# Editing a minibinder against a YbaK domain protein

The target was a YbaK/aminoacyl-tRNA synthetase-associated domain-containing protein from Lactobacillaceae.

Target sequence: MLEFVSVASHPEYVAPKMLSFLKSHELTDKIQVAQIDPQYADGEKLSETYGVDINQELNCLAFAGKRDGQIRYAAVVVLYGKRVNSGAVLKHAMDATKPSFANLDDVIAMTCMEFGSITPVGLPDDWQVLIDSSVKELDEVIIGGGRVDAKFKTTPQILAQLPHAKFVDQLTK

Starting minibinder: MKLSELLPIPGKFKLTKYGVLIVYEYNDDDPDARARFYRKKRNGEYYPLATQFYDRDDDDDEFDN

Here is the predicted structure of the unmutated complex.
């Protein structure tokens, strides 16, 4: 079983840049964090090892597209196990052409997050956060903590308050 | 797990410059696909980091364009 505590009470569980983001957005009391063994970070292993309800687990996928010659980035947040609908729905939601998965090395450089724990919390201010509407039906959700040894627990409502965040219907297939 | 245990026959994979192994799992006739992400331990074995689910036919590239 994971022990979730407020980030405010255990700021050492998050990276310095993530902590700065959480403080500046007054989220340290609204987001809980748990330490995990990184080899169980994948959603299926997390559920099997720590008893986390897999139906509360989200995936966060980084997409890139172009608008008017500029590259636009979005974090697409969906239920674990669901396929992203990257066709017309995502094109419209991002207001971008031909959205595709962002280059992982570029994502790591831009976010300063660790591989396997990319998360909608703490992204660059000009990224969109696009959350599939099915997520808002959950009371609480589990997402990456930006480090492979950490998971966050929060609510869909808190996620929707992130910069440039919104719910999008039919973002998964 | 050893690298040979992770790769399908014949598999598509990519190793990023940060040492993340991405193994793409799909059938040619089925657009439903998964990307499994692994990190190499100091002892040479790999452990899973994440699984992402995607559709190959949406013209959305692999996770590392």
């Amino acid at each position: 079983m994971l022990e979730f505590v407020s980030v405010a009470s255990h700021p050492e569980y998050v990276a310095p840049k993530m902590l700065s983001f959480l403080k500046s957005h007054e989220l340290t009391d609204k987001i809980q964090v748990a330490q995990i063994d990184p080899q169980y970070a994948d959603g299926e292993k997390l559920s099997e090892t720590y008893g986390v309800d897999i139906n509360q687990e989200l995936n966060c996928l980084a997409f890139a597209g172009k608008r008017d010659g500029q590259i636009r980035y979005a974090a697409v947040v969906v239920l674990y196990g669901k396929r992203v609908n990257s066709g017309a729905v995502l094109k419209h939601a991002m207001d971008a052409t031909k959205p595709s998965f962002a280059n992982l090395d570029d994502v790591i450089a831009m976010t300063c997050m660790e591989f396997g724990s990319i998360t909608p919390v703490g992204l660059p201010d000009d990224w969109q956060v696009l959350i599939d509407s099915s997520v808002k039906e959950l009371d609480e959700v589990i997402i990456g903590g930006g480090r492979v040894d950490a998971k966050f627990k929060t609510t869909p409502q808190i996620l929707a308050q992130l910069p440039h965040a919104k719910f999008v219907d039919q973002l998964t297939k | 797990m050893k690298l040979s245990e992770l790769l399908p026959i014949p598999g598509k994979f990519k190793l990023t410059k940060y040492g993340v192994l991405i193994v793409y799992e799909y059938n040619d006739d089925d657009p439903d696909a998964r990307a499994r992400f692994y990190r190499k331990k100091r002892n040479g074995e790999y452990y899973p980091l994440a699984t992402q689910f995607y559709d190959r036919d949406d013209d959305d590239d692999e996770f590392d364009n």

All structures and binding changes described here were computer predictions, not laboratory measurements.

## Step 1: Phe53→Leu

Phe53→Leu was disfavored by the calculation. The binder's Phe53, in its fourth strand, had rested against target Tyr80, Gly81 and Arg83. With leucine, no reliable binding arrangement emerged, so the new contacts could not be read. A flat ring probably covered this patch better than a smaller, branched side chain could. The starting design remained the current lead.

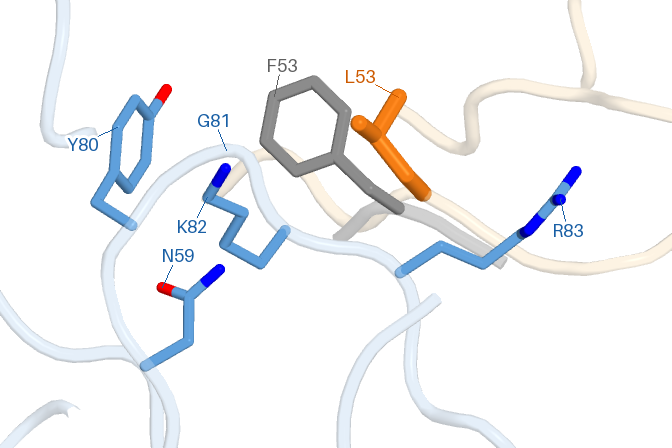
Phe53→Leu near target Tyr80, Gly81 and Arg83, with the old side chain in gray, the new one in orange and target residues in blue. Each close-up shows one of several predicted models, with close polar atoms joined by dashes; the discussion ignores those that don't recur across predictions.

## Step 2: Gln52→Tyr

Gln52→Tyr was predicted to stabilize the complex greatly. Also in the fourth strand, the binder's glutamine had touched target Asn59 and Leu61 and hydrogen-bonded to Asn59. Tyrosine gave up that bond but lay against both residues, suggesting that a broad ring was worth more here than the polar link.

Nearby, binder Pro48, Leu49 and Ala50 gained contact with target Asp42, Val148 and Gly116, respectively, although Leu49 left target Phe115. This variant became the current lead.

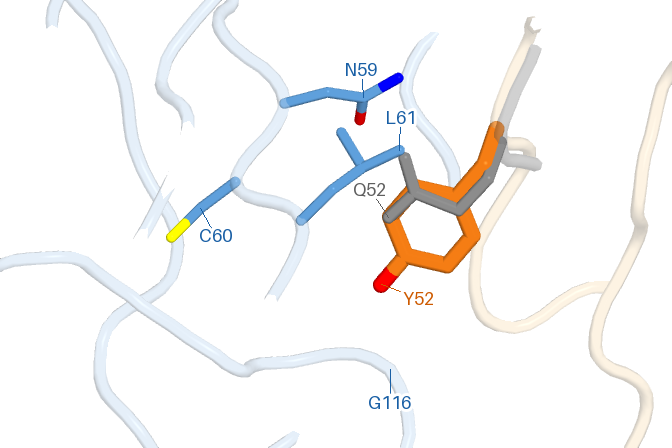
Gln52→Tyr beside target Asn59 and Leu61.

## Step 3: Phe37→Leu/Glu62→Val/Asn65→Gln

The calculation strongly favored Phe37→Leu/Glu62→Val/Asn65→Gln. In the binder's tail, Glu62 had only grazed target Phe101, whereas valine settled against the ring, a natural partner for a nonpolar side chain. Asn65 had made little contact, but the longer glutamine lay along target Phe101, Ala102 and Asn103, with a backbone hydrogen bond to Asn103.

In the third strand, Leu37 kept the old phenylalanine's contact with target Phe115 but not with Leu104. Binder Tyr18 now reached target Leu104 and Ile108 and hydrogen-bonded to Asp105. No single edit could be credited from this step, and all three were carried into the current lead.

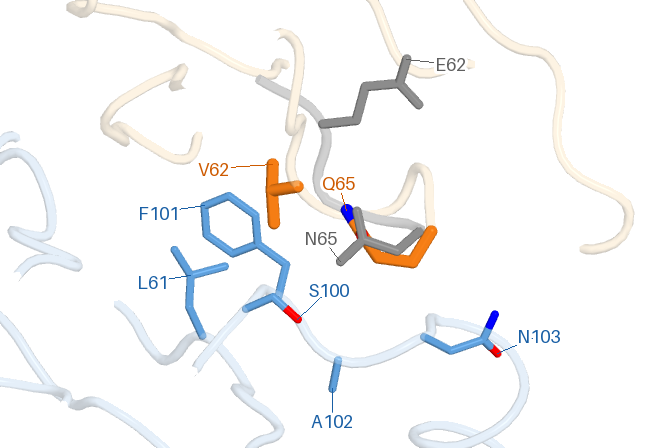
Glu62→Val and Asn65→Gln with target Phe101, Ala102 and Asn103.

## Step 4: Arg36→Ile

Arg36→Ile left predicted stability about the same. The binder's arginine, in the third strand, had formed salt bridges with target Asp42 and Glu44, while isoleucine made no lasting contact. The bridges may have been worth little, as is common where water competes for the charges, or new contacts such as binder Thr16 on target Leu104 and Phe115 may have compensated. Arg36 was retained.

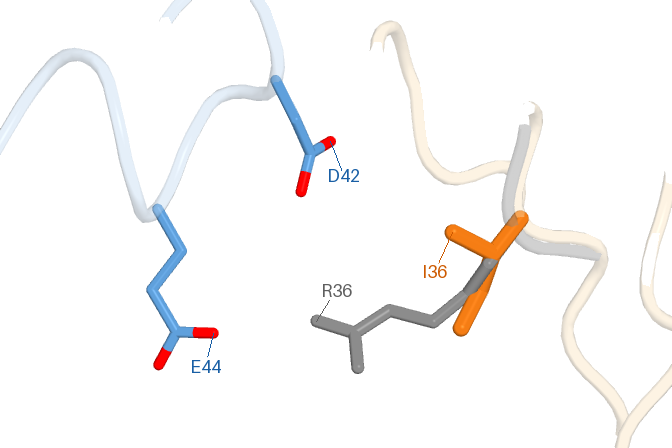
Arg36→Ile near target Asp42 and Glu44.

## Step 5: Arg39→Lys/Arg42→Lys/Tyr54→Phe

Together, Arg39→Lys/Arg42→Lys/Tyr54→Phe were predicted to destabilize the complex. The binder's Arg39 had merely brushed target Val148, and neither new lysine engaged the target steadily. In the fourth strand, Tyr54 had leaned on target Phe101, but phenylalanine only skimmed that ring and Arg83. This was the clearest local loss, though the combination could not establish a cause. The edits were discarded.

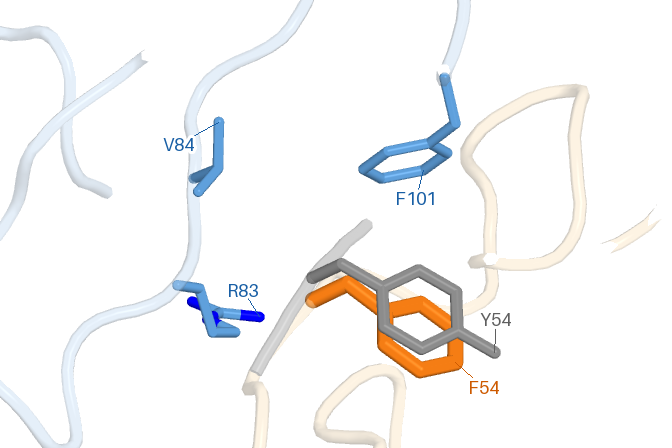
Tyr54→Phe with target Arg83, Val84 and Phe101.

## Step 6: Val62→Glu

Val62→Glu, a return to the starting residue, was strongly disfavored by the calculation. The binder's valine had sat on target Phe101, and glutamate found no steady partner. Farther away, binder Lys17 and Tyr18 lost their salt bridge and hydrogen bond to target Asp105.

This reversal isolated one edit from step 3 and showed that Val62 mattered to the current lead, which kept it. A carboxylate probably preferred water to the face of an aromatic ring.

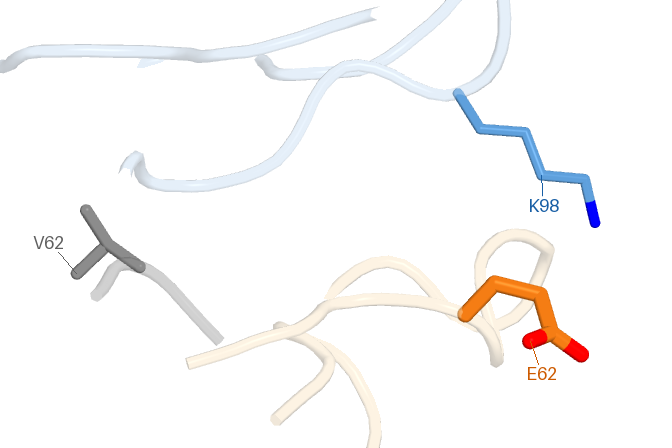
Val62→Glu near target Lys98, with the old binder laid onto the new pose.

## Step 7: Asn43→Asp/Ala50→Ser/Tyr54→Phe

The calculation disfavored Asn43→Asp/Ala50→Ser/Tyr54→Phe. Binder position 43, in a loop, had no steady target contact with either residue. Serine at position 50 added a hydrogen bond to the backbone of target Gly116, which alanine had only brushed. Phe54, however, lost the tyrosine's contact with target Phe101. Suspicion fell on the edit shared with step 5, and the current lead was unchanged.

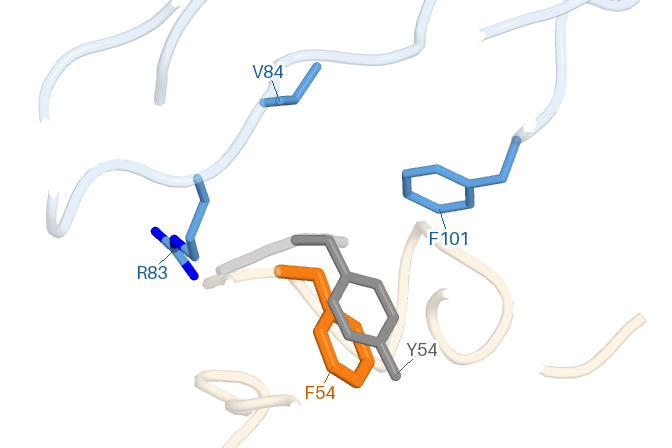
Tyr54→Phe and the neighboring target residues Arg83, Val84 and Phe101.

## Step 8: Tyr54→Phe

On its own, Tyr54→Phe was predicted to destabilize the complex severely. The binder's ring again left target Phe101 and only grazed Arg83. Binder Asp60 also came off Phe101, and binder Phe63 off target Leu61.

The edit removed only a hydroxyl, which had no identified hydrogen bond to the target. That group may have helped position the ring or the tail. The contacts did not explain why the penalty was milder in steps 5 and 7. Tyr54 stayed.

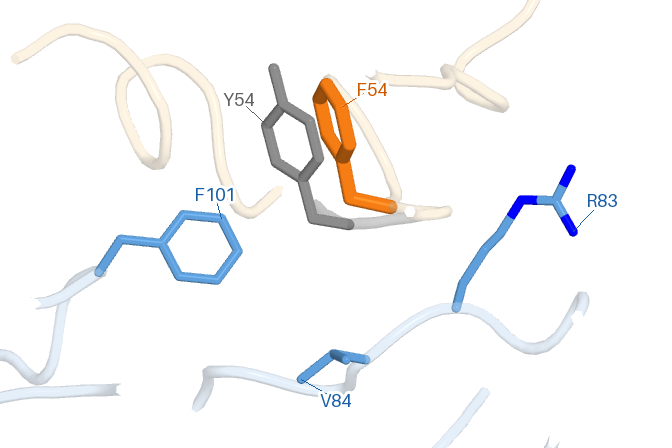
Tyr54→Phe as a single edit, shown with target Arg83, Val84 and Phe101.

## Step 9: Leu15→Ile/Asp32→Lys/Phe63→Asp

A large predicted destabilization followed Leu15→Ile/Asp32→Lys/Phe63→Asp. Binder position 15 had no steady target contact before or after. Asp32, in the third strand, had formed a salt bridge with target Arg83, and lysine put a like charge there instead. In the tail, Phe63 had nestled against target Leu61, Leu104 and Phe115, while aspartate abandoned that hydrophobic patch and barely reached Phe101.

Charge repulsion and lost nonpolar contact were both plausible causes, but they could not be separated. None of the edits was kept.

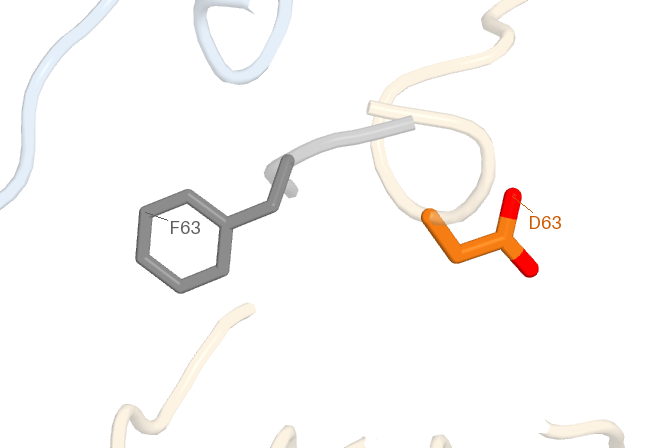
Phe63→Asp, with the old binder laid onto the new pose and no target residue close enough to draw.

## Step 10: Ala50→Ser

Ala50→Ser was neither favored nor disfavored by the calculation. Like alanine, the binder's serine made only light contact with target Asp42 and Gly116, and the hydrogen bond from step 7 did not reappear. Either small side chain seemed to fit this strand position, and the current lead kept alanine.

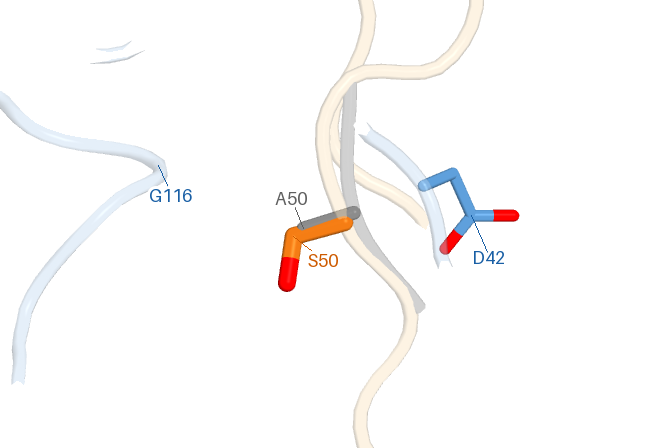
Ala50→Ser beside target Asp42 and Gly116.

## Step 11: Lys17→His/Tyr52→Ser/Asp55→Gln

Lys17→His/Tyr52→Ser/Asp55→Gln was heavily disfavored by the calculation, and no trustworthy arrangement of the complex was obtained. In the current lead, binder Lys17 formed a salt bridge with target Asp105, Tyr52 covered target Asn59 and Leu61, and Asp55 lay against target Arg83. The edits replaced the cation with a mostly neutral residue, removed the ring and neutralized the acid. Any of these could have contributed, and all were dropped.

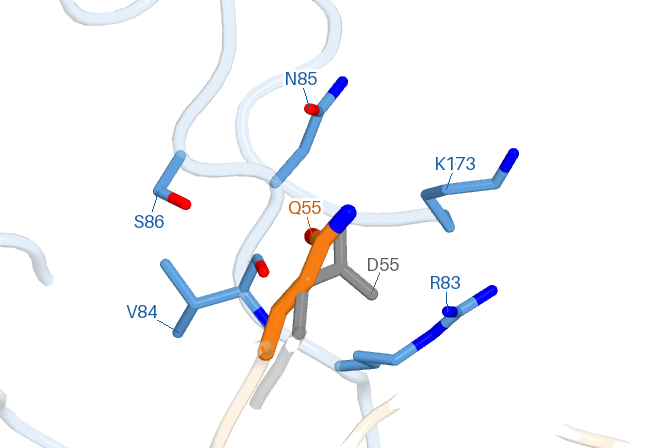
Asp55→Gln near target Arg83, Val84 and Lys173, with the variant laid onto the earlier design's pose.

## Step 12: Tyr47→Thr/Thr51→Lys/Val62→Trp

Tyr47→Thr/Thr51→Lys/Val62→Trp was predicted to destabilize the complex. In the binder's fourth strand, Tyr47 had spanned target Pro38 and Gln39, but threonine reached only Gln39. Lys51 gained salt bridges with target Asp42 and Glu44 and kept a backbone hydrogen bond to Asn59, at the cost of Thr51's hydrogen bonds to Asp42 and its contact with Tyr80.

Trp62 failed to hold valine's place on target Phe101, hinting that size mattered there as well as hydrophobicity. Blame could not be assigned to one edit, and the current lead stood.

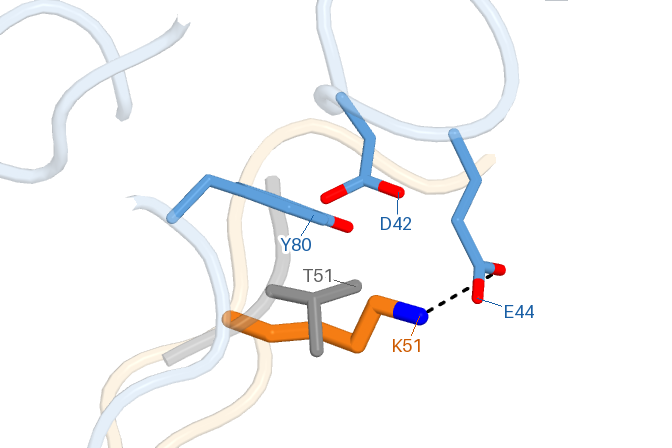
Thr51→Lys with target Asp42, Glu44 and Tyr80.

## Step 13: Tyr47→Asn

The calculation came out strongly against Tyr47→Asn. Like threonine in step 12, the binder's asparagine touched target Gln39 but missed Pro38. Neighboring binder Pro48 also lost contact with target Asp42. Aromatic rings stack well on proline, so tyrosine probably anchored this end of the strand in a way the short polar residues could not. It was retained.

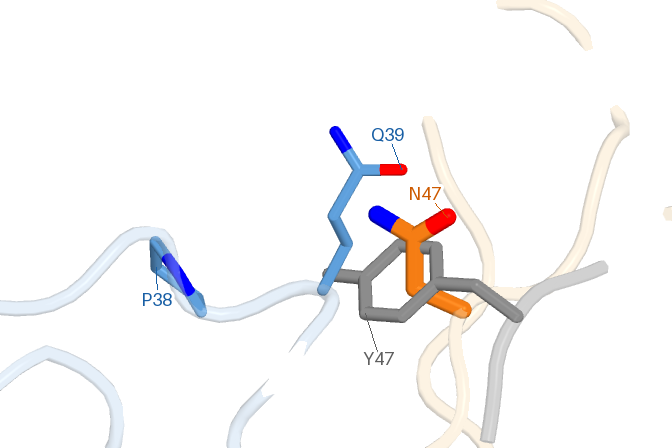
Tyr47→Asn beside target Pro38 and Gln39.

## Step 14: Asp55→Ser

Asp55→Ser was predicted to destabilize the complex substantially. Late in the fourth strand, the binder's aspartate had pressed against target Arg83, whereas serine only brushed Arg83 and Val84. Binder Lys17 and Tyr18 also lost their polar links to target Asp105.

Although Asp55 had no identified salt bridge in the current lead, its charge may have suited the nearby target Arg83 and Lys173. That would also fit the glutamine variant in step 11. Asp55 stayed.

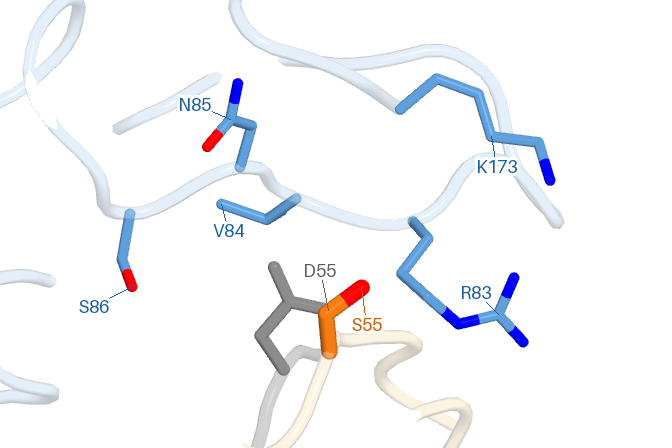
Asp55→Ser near target Arg83, Val84 and Lys173.

## Step 15: Asn43→Asp

The calculation was essentially indifferent to Asn43→Asp. This binder loop position made no steady target contact in either form, which probably explained why the added charge was tolerated. With Ala50→Ser also neutral alone, Tyr54→Phe was the likely source of the loss in step 7. The edit was not adopted.

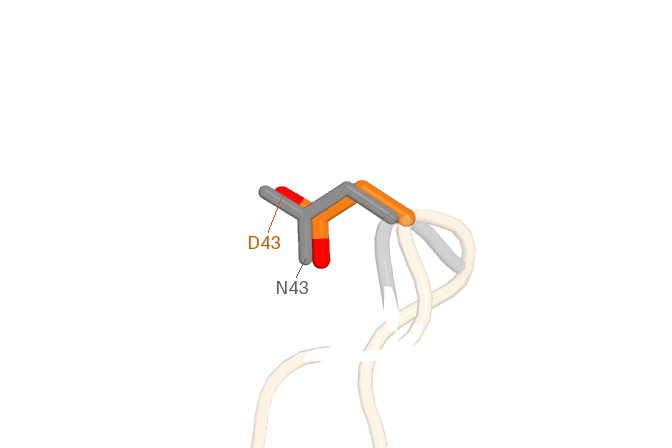
Asn43→Asp, with no target residue close enough to draw.

## Step 16: Lys41→Arg

Predicted stability hardly changed with Lys41→Arg. In the binder's third strand, lysine had rested against target Gln39, and arginine hydrogen-bonded to it instead. Both long, positive side chains apparently served equally well, so the current lead kept lysine.

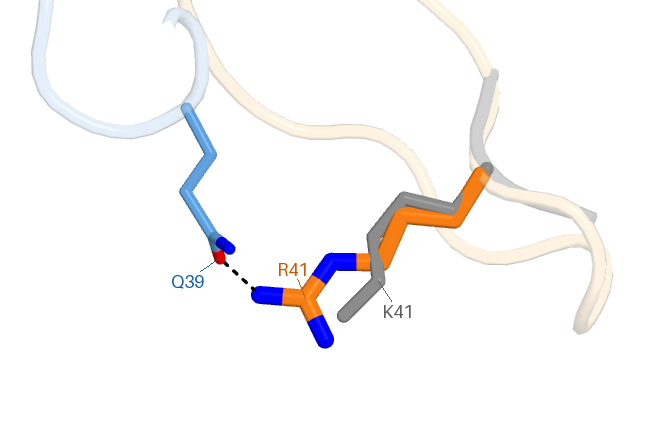
Lys41→Arg beside target Gln39.

## The final design and what the target wants

The best design overall came from step 3 and carried Phe37→Leu/Gln52→Tyr/Glu62→Val/Asn65→Gln. Its interface was predicted with confidence, and the calculation strongly favored it over the start.

Final minibinder: MKLSELLPIPGKFKLTKYGVLIVYEYNDDDPDARARLYRKKRNGEYYPLATYFYDRDDDDDVFDQ

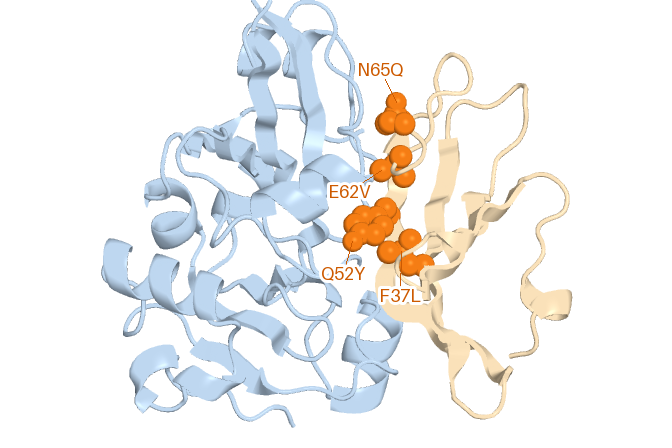
The whole final complex, with the target in pale blue, the binder in pale orange and side chains that differ from the start as orange spheres.

The predictions favored an interface built on the binder's fourth strand, held by backbone hydrogen bonds from Leu49, Thr51 and Phe53 to target Asp42, Asn59 and Val84. Along it they favored aromatic side chains: Tyr47 on target Pro38 and Gln39, Tyr52 on Asn59 and Leu61, Phe53 on Tyr80, Gly81 and Arg83, and Tyr54, hydroxyl included, on Phe101. They also preferred an acid at binder position 55, beside target Arg83, and a compact nonpolar residue at 62, against target Phe101.

Binder Tyr18, Val20, Ile22, Leu37 and Phe63 covered the hydrophobic patch around target Phe115, while binder Lys17 and Asp32 paired with target Asp105 and Arg83. These looked worth preserving, though none was tested alone. Binder positions 36, 41, 43 and 50 tolerated the edits tried.

The predictions argued against shrinking the strand's aromatic residues, removing the acid at 55, placing an acid against the target's nonpolar surface, or assuming that an extra hydrogen bond or salt bridge would make up for lost packing.